Interviewer: How does a helical minibinder grip a sheet where greasy side chains lie among polar groups, with charged residues around the rim? That is the problem posed by this site on a YybH family protein from Kordiimonas.

The target sequence is: MIAKGMNYVFGLALLAISTTATVQAEENKALYNFVHDNNQAIAKAILEGDADFLSSGYTDDSYLMAPDTPLLRGPAGAHGYWQAVIDSKPAEVKLVTTEVHESGDLAYGTGTLAVTAQDGKVYNSNYVLVFKKIGSEWRLHLDIWTPTPASGK

The starting binder is: GEFDFLEMTPEDMKEFIEEMEEDGDDYGAEEFWEELEKAAGADLEPEVLQALKKAFKTFLKQPKENSDPEELEEFFARFLRQFRQLIRVLREEQ

Backbone model:
Amino acid sequence: MIAKGMNYVFGLALLAISTTATVQAEENKALYNFVHDNNQAIAKAILEGDADFLSSGYTDDSYLMAPDTPLLRGPAGAHGYWQAVIDSKPAEVKLVTTEVHESGDLAYGTGTLAVTAQDGKVYNSNYVLVFKKIGSEWRLHLDIWTPTPASGK
Amino acid sequence: GEFDFLEMTPEDMKEFIEEMEEDGDDYGAEEFWEELEKAAGADLEPEVLQALKKAFKTFLKQPKENSDPEELEEFFARFLRQFRQLIRVLREEQ
């Protein structure tokens, strides 16, 4: 008979906990989805040859820290770098998002990058992307990756 | 004394990283981060520096204990070069 009373008390506590957890979970999911979608857009732009899209995602004073490459600054540096990558005509580009973190107007995502060359050779790297919130947009401020060490031999 | 990341060898960095892992925090890496923070000045916000610190720890966990020593040395040398370039750029822009 009085299960409704217990349900209201339990429901209020569950609602309060669920409301707080739901807001935090939605914020975490939103950041993960942004980083994931950003990575998919990067991969697509590389395969479609859209260096303008790639460069436009960077902040004006960004740092691009590619392997064995002098550090490049800003969208112009990024445009030149990604145009060279596009010109190499990779067969496949895959970015996997592993971890995301947000702190105020900064966010970062980590994960893996696999680029398949036309001859089928795969180049594996680990990456970190640091974003700054400018207005309502996350813009890529620091972009670093390095080849994954081969396992023994 | 002066700490000069431009003079660290890959073996020095490997030992430095191993100390950092043993401590479970950044104690073993303190001089490295202080140099990066000083070089960054106002150009990199503290939160950006914190993100770089986490990135650095993430990359340092990639090598396996049984990895080929020569490939481990190359991995650490590449990391040193990338971060030394960042420090150099930050110093020159000040």

Designer: It has to cover the nonpolar patches without stranding polar atoms, and it does so mainly with helices 4 and 5. All structures and binding changes here come from computation, not experiment.

Interviewer: Each step alters the best design so far. What comes of valine in place of the binder's Leu44 and histidine in place of Phe59?

Designer: They are predicted to diminish binding sharply. Loop residue Leu44 originally rests against target Tyr63, while Phe59 on helix 4 covers target Asn126, Tyr127, Val128, Ile144 and Thr146. The variant has no reliable placement, so lost nonpolar contact is only an inference.

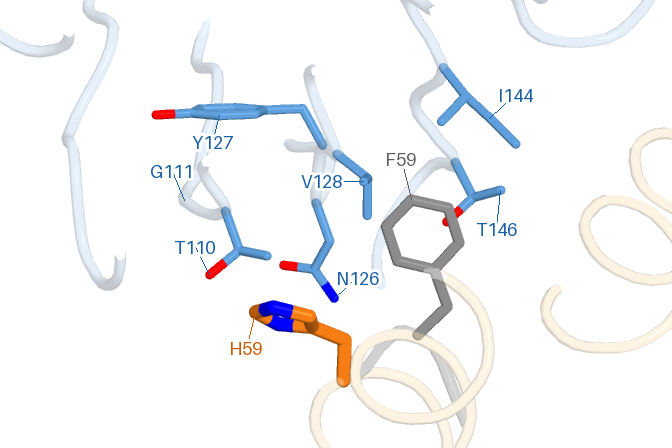
Histidine (orange) in place of Phe59 (gray), with target residues including Asn126, Val128 and Ile144 in blue. The close-ups each come from a single predicted structure, whose polar contacts are dashed; the text follows the consensus of the predictions, so the two can differ.

Interviewer: And serine in place of Phe59, with leucine in place of Gln82?

Designer: Predicted binding again diminishes greatly, with no dependable pose. Gln82 on helix 5 normally hydrogen-bonds to the backbone of target Met65 and Trp145. Leucine's side chain cannot do that, and serine offers little of the ring's surface.

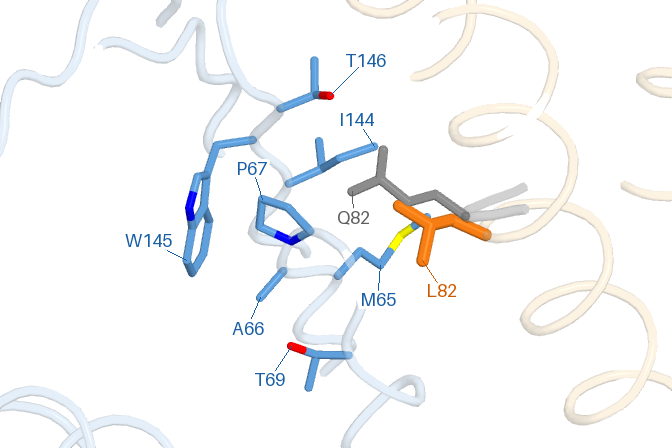
Leucine in place of Gln82, overlaid on the earlier pose near target Met65 and Trp145.

Interviewer: What about phenylalanine in place of Ala51 and arginine in place of Phe59?

Designer: That pair is predicted to diminish binding. Ala51 on helix 4 starts against target Tyr108 and Val130, but the new arrangement is uncertain. Crowding there, or a charge beside target Val128, could be responsible.

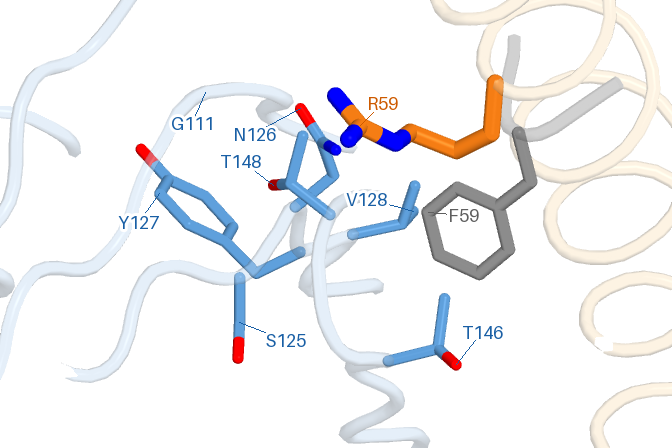
Arginine in place of Phe59, overlaid on the earlier pose near target Asn126 and Val128.

Interviewer: Suppose serine goes in place of Asp4 and isoleucine in place of Phe83.

Designer: This is predicted to boost binding, and both swaps carry forward. Position 4 on helix 1 has no lasting target contact either way. On helix 5, Phe83 leans on target Ile144, whereas isoleucine only grazes it and Met65. Binder Gln82 gains a hydrogen bond to target Thr146, so the smaller neighbour may let the helix settle differently.

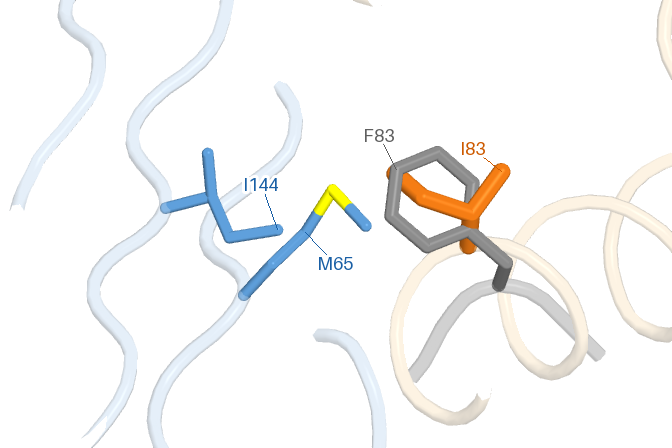
Isoleucine in place of Phe83, beside target Met65 and Ile144.

Interviewer: How about lysine in place of Glu47, threonine in place of Val48 and isoleucine in place of Ala55?

Designer: Together they diminish modelled binding severely. Lys47 forms a salt bridge with target Asp105, and Ile55 reaches beyond target Val128 to Leu142 and Ile144. However, position 48 leaves target Leu106, and binder Leu44 and Leu52 lose their packing. Extra bulk may prop helix 4 away from the sheet.

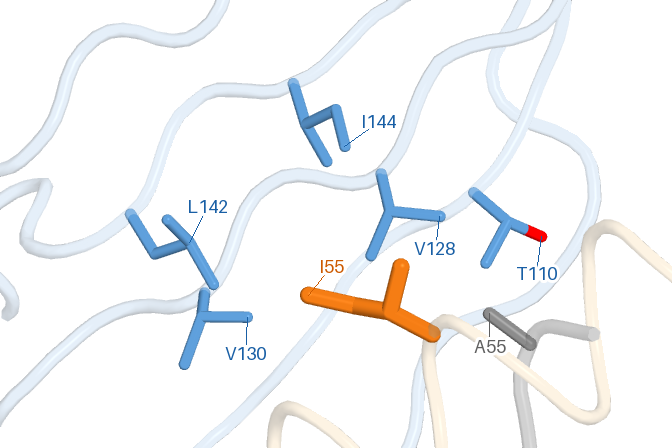
Isoleucine in place of Ala55, facing target Val128, Leu142 and Ile144.

Interviewer: What follows from alanine in place of Phe59 and arginine in place of Glu93?

Designer: Binding is expected to diminish. Alanine gives up target Val128 and only brushes Asn126. On helix 5, Glu93's salt bridge with target Arg73 becomes a meeting of positive charges. Either could hurt.

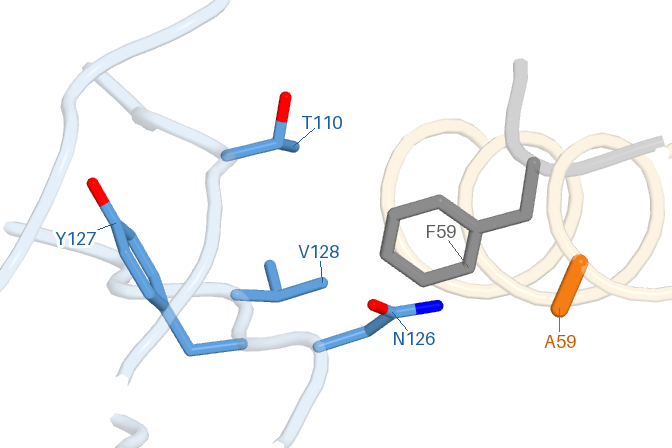
Alanine in place of Phe59, near target Asn126 and Val128.

Interviewer: Take histidine in place of Phe75 and valine in place of Gln85.

Designer: These helix 5 swaps are predicted to diminish binding greatly. Histidine hydrogen-bonds to target Asn126 and the Pro147 backbone, but loses the phenyl ring's contact with Thr146 and Thr148. Valine abandons both target Pro70 and glutamine's hydrogen bond to the Leu71 backbone. The new bonds apparently cannot compensate.

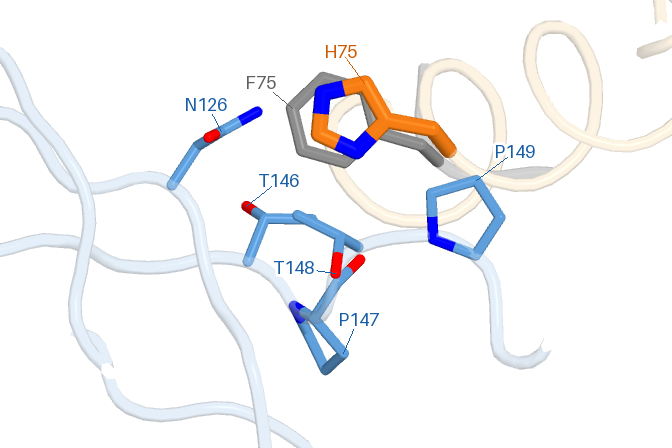
Histidine in place of Phe75, among target Asn126, Pro147 and Pro149.

Interviewer: And leucine in place of Arg78, with tryptophan in place of Ile83?

Designer: Computed binding diminishes steeply. Both helix 5 positions actually make fuller contact, leucine with target Pro147 and tryptophan with target Met65 and Ile144. Yet binder Phe79 and Gln82 come off Ile144, suggesting that the large indole displaces its neighbours.

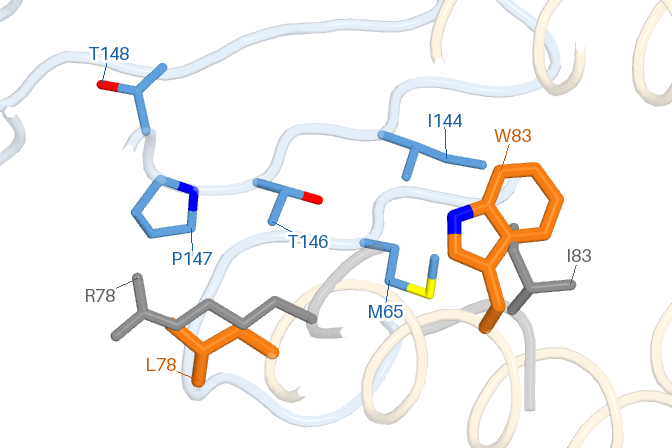
Leucine in place of Arg78 and tryptophan in place of Ile83, near target Met65, Ile144 and Pro147.

Interviewer: What of leucine in place of Asp43, isoleucine in place of Lys54 and glutamine in place of Phe79?

Designer: The prediction is diminished binding. Loop position 43 loses a backbone hydrogen bond to target Tyr63, while position 54 stays against target Tyr108. On helix 5, glutamine leaves target Ile144 and merely skims Thr146. An amide may be too polar there.

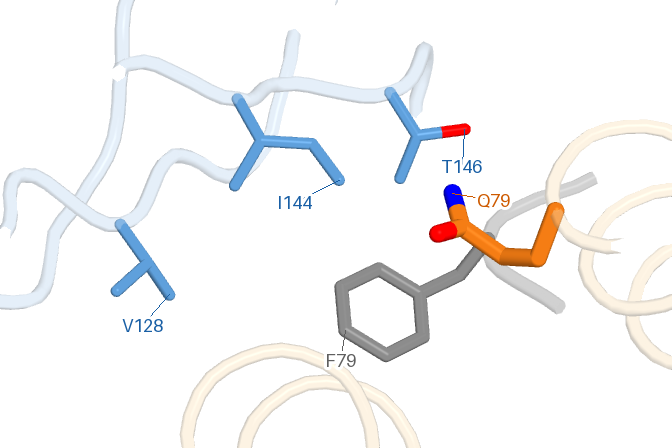
Glutamine in place of Phe79, near target Ile144 and Thr146.

Interviewer: How does methionine in place of Ile83 fare with threonine in place of Gln85?

Designer: The step is predicted to diminish binding. Methionine settles against target Met65, but binder Gln82 slips off target Ile144. Threonine loses target Pro70 and the bond to the Leu71 backbone, probably because it lacks glutamine's reach.

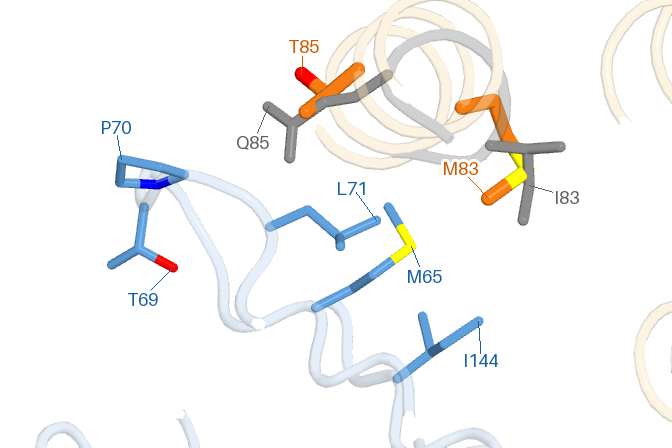
Threonine in place of Gln85 and methionine in place of Ile83, by target Met65, Pro70 and Leu71.

Interviewer: Consider methionine in place of Phe59, alanine in place of Glu71 and glutamine in place of Glu73.

Designer: Predicted binding is essentially unchanged, so the swaps are not kept. Methionine preserves contact with target Asn126 and Val128, plausibly as another sizeable nonpolar group. On helix 5, Ala71 retains target Pro149 and adds Ala150, while position 73 stays clear of the target.

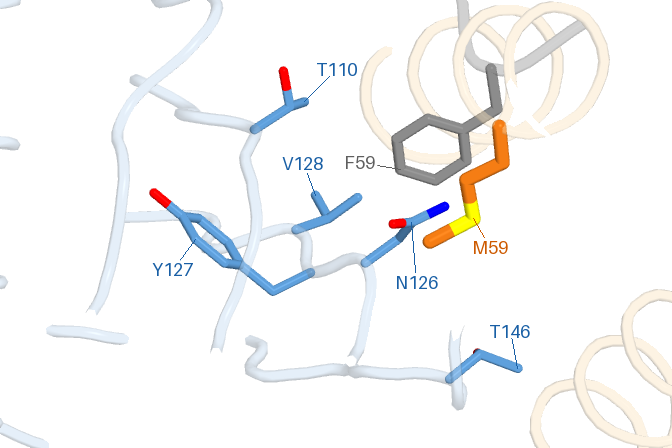
Methionine in place of Phe59, beside target Asn126 and Val128.

Interviewer: What about tyrosine in place of Phe5, isoleucine in place of Ala51 and alanine in place of Glu71?

Designer: They are predicted to boost binding, making this the best design so far. Ile51 keeps target Tyr108 and adds Val130, although binder Lys54 leaves Tyr108. Position 5 has no steady target contact, and position 71 still meets target Pro149. Better filling of a nonpolar patch by isoleucine is plausible, but its effect is not isolated.

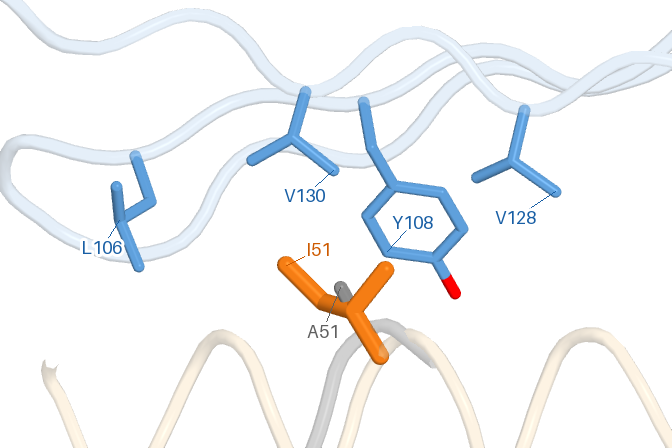
Isoleucine in place of Ala51, among target Leu106, Tyr108 and Val130.

Interviewer: And methionine in place of Phe59, glutamine in place of Asn66 and threonine in place of Arg78?

Designer: Here modelled binding diminishes. Methionine holds target Asn126 but not Val128, and loop position 66 only glances off the target either way. Threonine lies against target Pro67 and Thr146, while binder Phe75 loses Asn126. Thinner coverage of the sheet may be the cost.

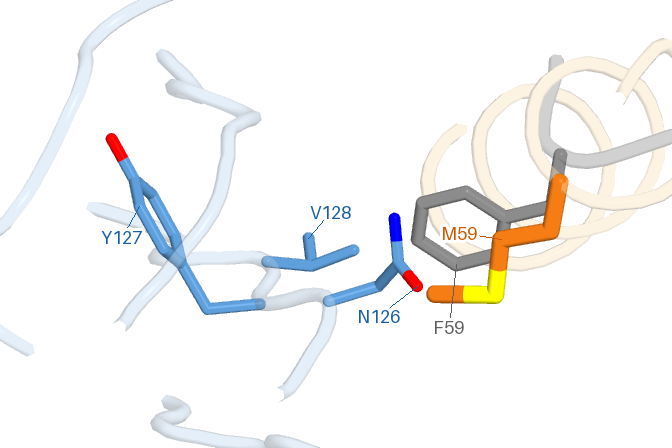
Methionine in place of Phe59, with target Asn126, Tyr127 and Val128.

Interviewer: What if threonine in place of Arg78 comes with arginine in place of Thr58?

Designer: That is also predicted to diminish binding. Arg58 on helix 4 turns a faint contact with target Glu99 into a salt bridge, and Thr78 again meets target Pro67 and Thr146. These apparent gains do not explain the result.

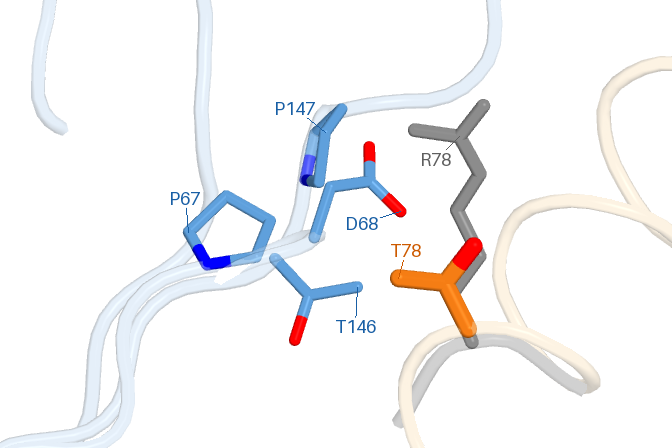
Threonine in place of Arg78, near target Pro67, Asp68 and Thr146.

Interviewer: How about asparagine in place of Asp43 and valine in place of Phe79?

Designer: A boost in binding is predicted, and both swaps stay. Position 79 shifts from target Ile144 to Thr146. The binder loop at positions 43 to 45 releases target Tyr63 and Lys132. Meanwhile, binder Ile51 trades target Val130 for Leu106 and Ala107, and binder Leu52 picks up Val130. The helices seem to reseat, perhaps helped by removing a ring.

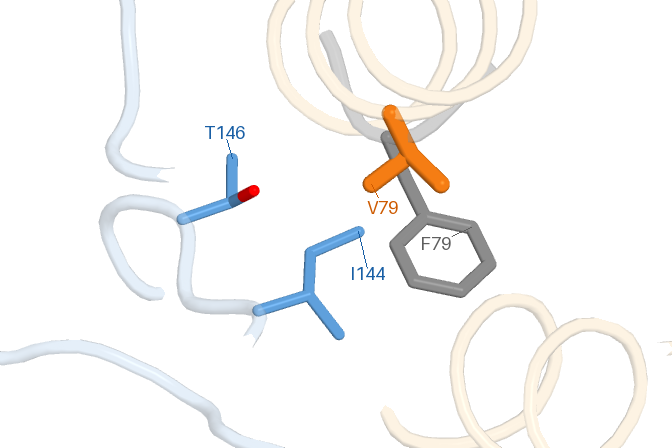
Valine in place of Phe79, beside target Ile144 and Thr146.

Interviewer: Take arginine in place of Thr58, methionine in place of Phe59 and leucine in place of Ser67.

Designer: Expected binding diminishes sharply. Arg58 pairs with target Glu99 and keeps a hydrogen bond to Tyr108, and loop residue Leu67 meets target Pro149. But Phe59 now spans target Asn126 to Val128 and Ile144 to Thr146, whereas methionine scarcely reaches Asn126 and Val128. A flexible chain may substitute poorly once the ring is so well seated.

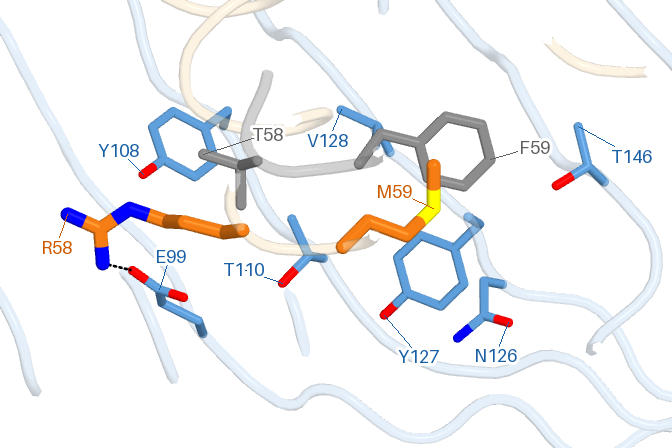
Methionine in place of Phe59 and arginine in place of Thr58, near target Glu99, Tyr108 and Val128.

Interviewer: What comes of glutamate in place of Val48 and glutamine in place of Asn66?

Designer: Computed binding holds about level, and neither is adopted. Position 48 exchanges nonpolar contact with target Leu106 for a salt bridge to Lys132, possibly an even trade. Position 66 bonds to target Gly152 backbone to backbone, which either residue can do.

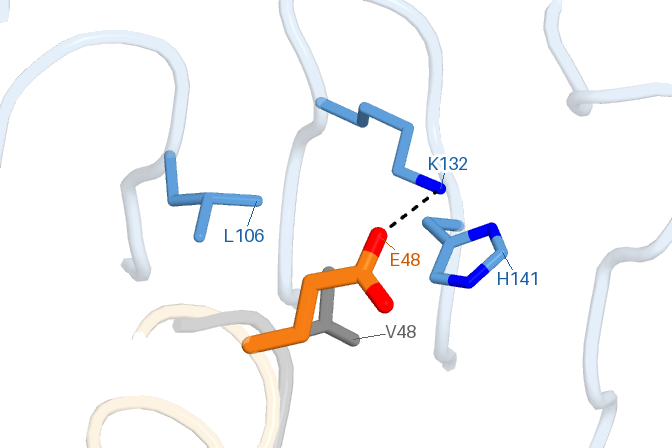
Glutamate in place of Val48, near target Leu106 and Lys132.

Interviewer: And glutamine in place of Glu47, with glutamate in place of Leu72?

Designer: They are predicted to diminish binding greatly. Gln47 loosens from target Leu106, binder Thr58 loses target Tyr108, and binder Phe56 loses target Leu142, although the loop regains some contacts. Position 72 hardly meets target Pro149 in either form, so a charge there might instead disturb the binder's own packing.

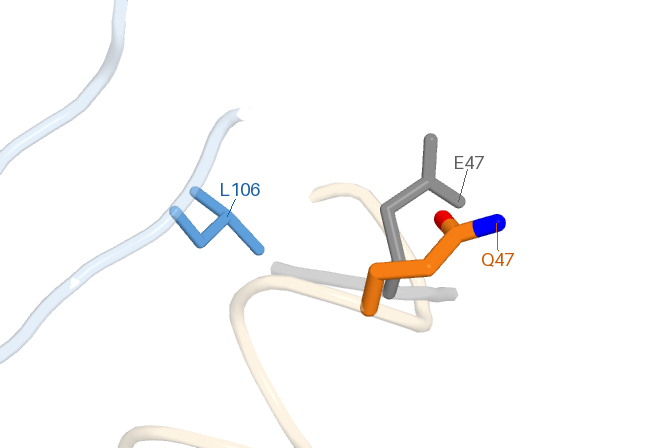
Glutamine in place of Glu47, beside target Leu106.

Interviewer: Which design comes out best overall?

Designer: The one carrying Ser4, Tyr5, Asn43, Ile51, Ala71, Val79 and Ile83, which together are predicted to boost binding greatly over the start.

Its sequence is: GEFSYLEMTPEDMKEFIEEMEEDGDDYGAEEFWEELEKAAGANLEPEVLQILKKAFKTFLKQPKENSDPEALEEFFARVLRQIRQLIRVLREEQ

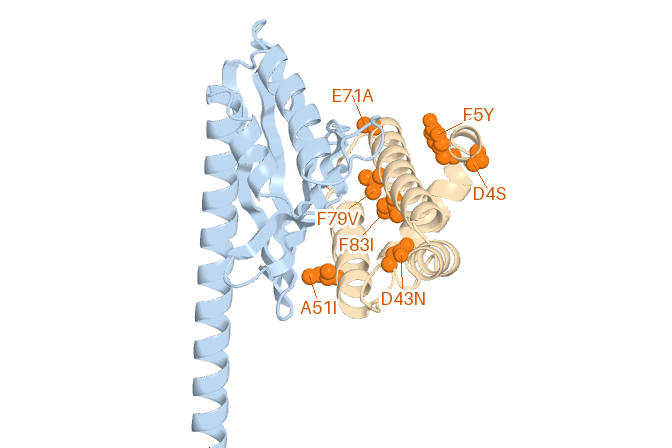
The final complex, with the target pale blue, the binder pale orange and side chains that differ from the start as orange spheres.

Interviewer: So what does this target want from a binder?

Designer: The predictions favor a nonpolar helix 4 face, with Ile51 against target Leu106 and Tyr108, Leu52 and Phe56 over target Leu142, and an aromatic Phe59 across the strands. On helix 5, they favor Phe75 by target Pro149, long amides at 82 and 85 to reach the target backbone, and moderate nonpolar side chains at 79 and 83. At the rim, binder Arg78 and Arg81 complement target Asp68, and binder Glu93 complements target Arg73.

Because the swaps come in groups, individual preferences remain inferences. Still, the predictions argue against small or polar residues at 59, bulk at 55 or 83, shorter side chains at 78 or 85, and a positive charge at 93. An added salt bridge is no assurance of better predicted binding.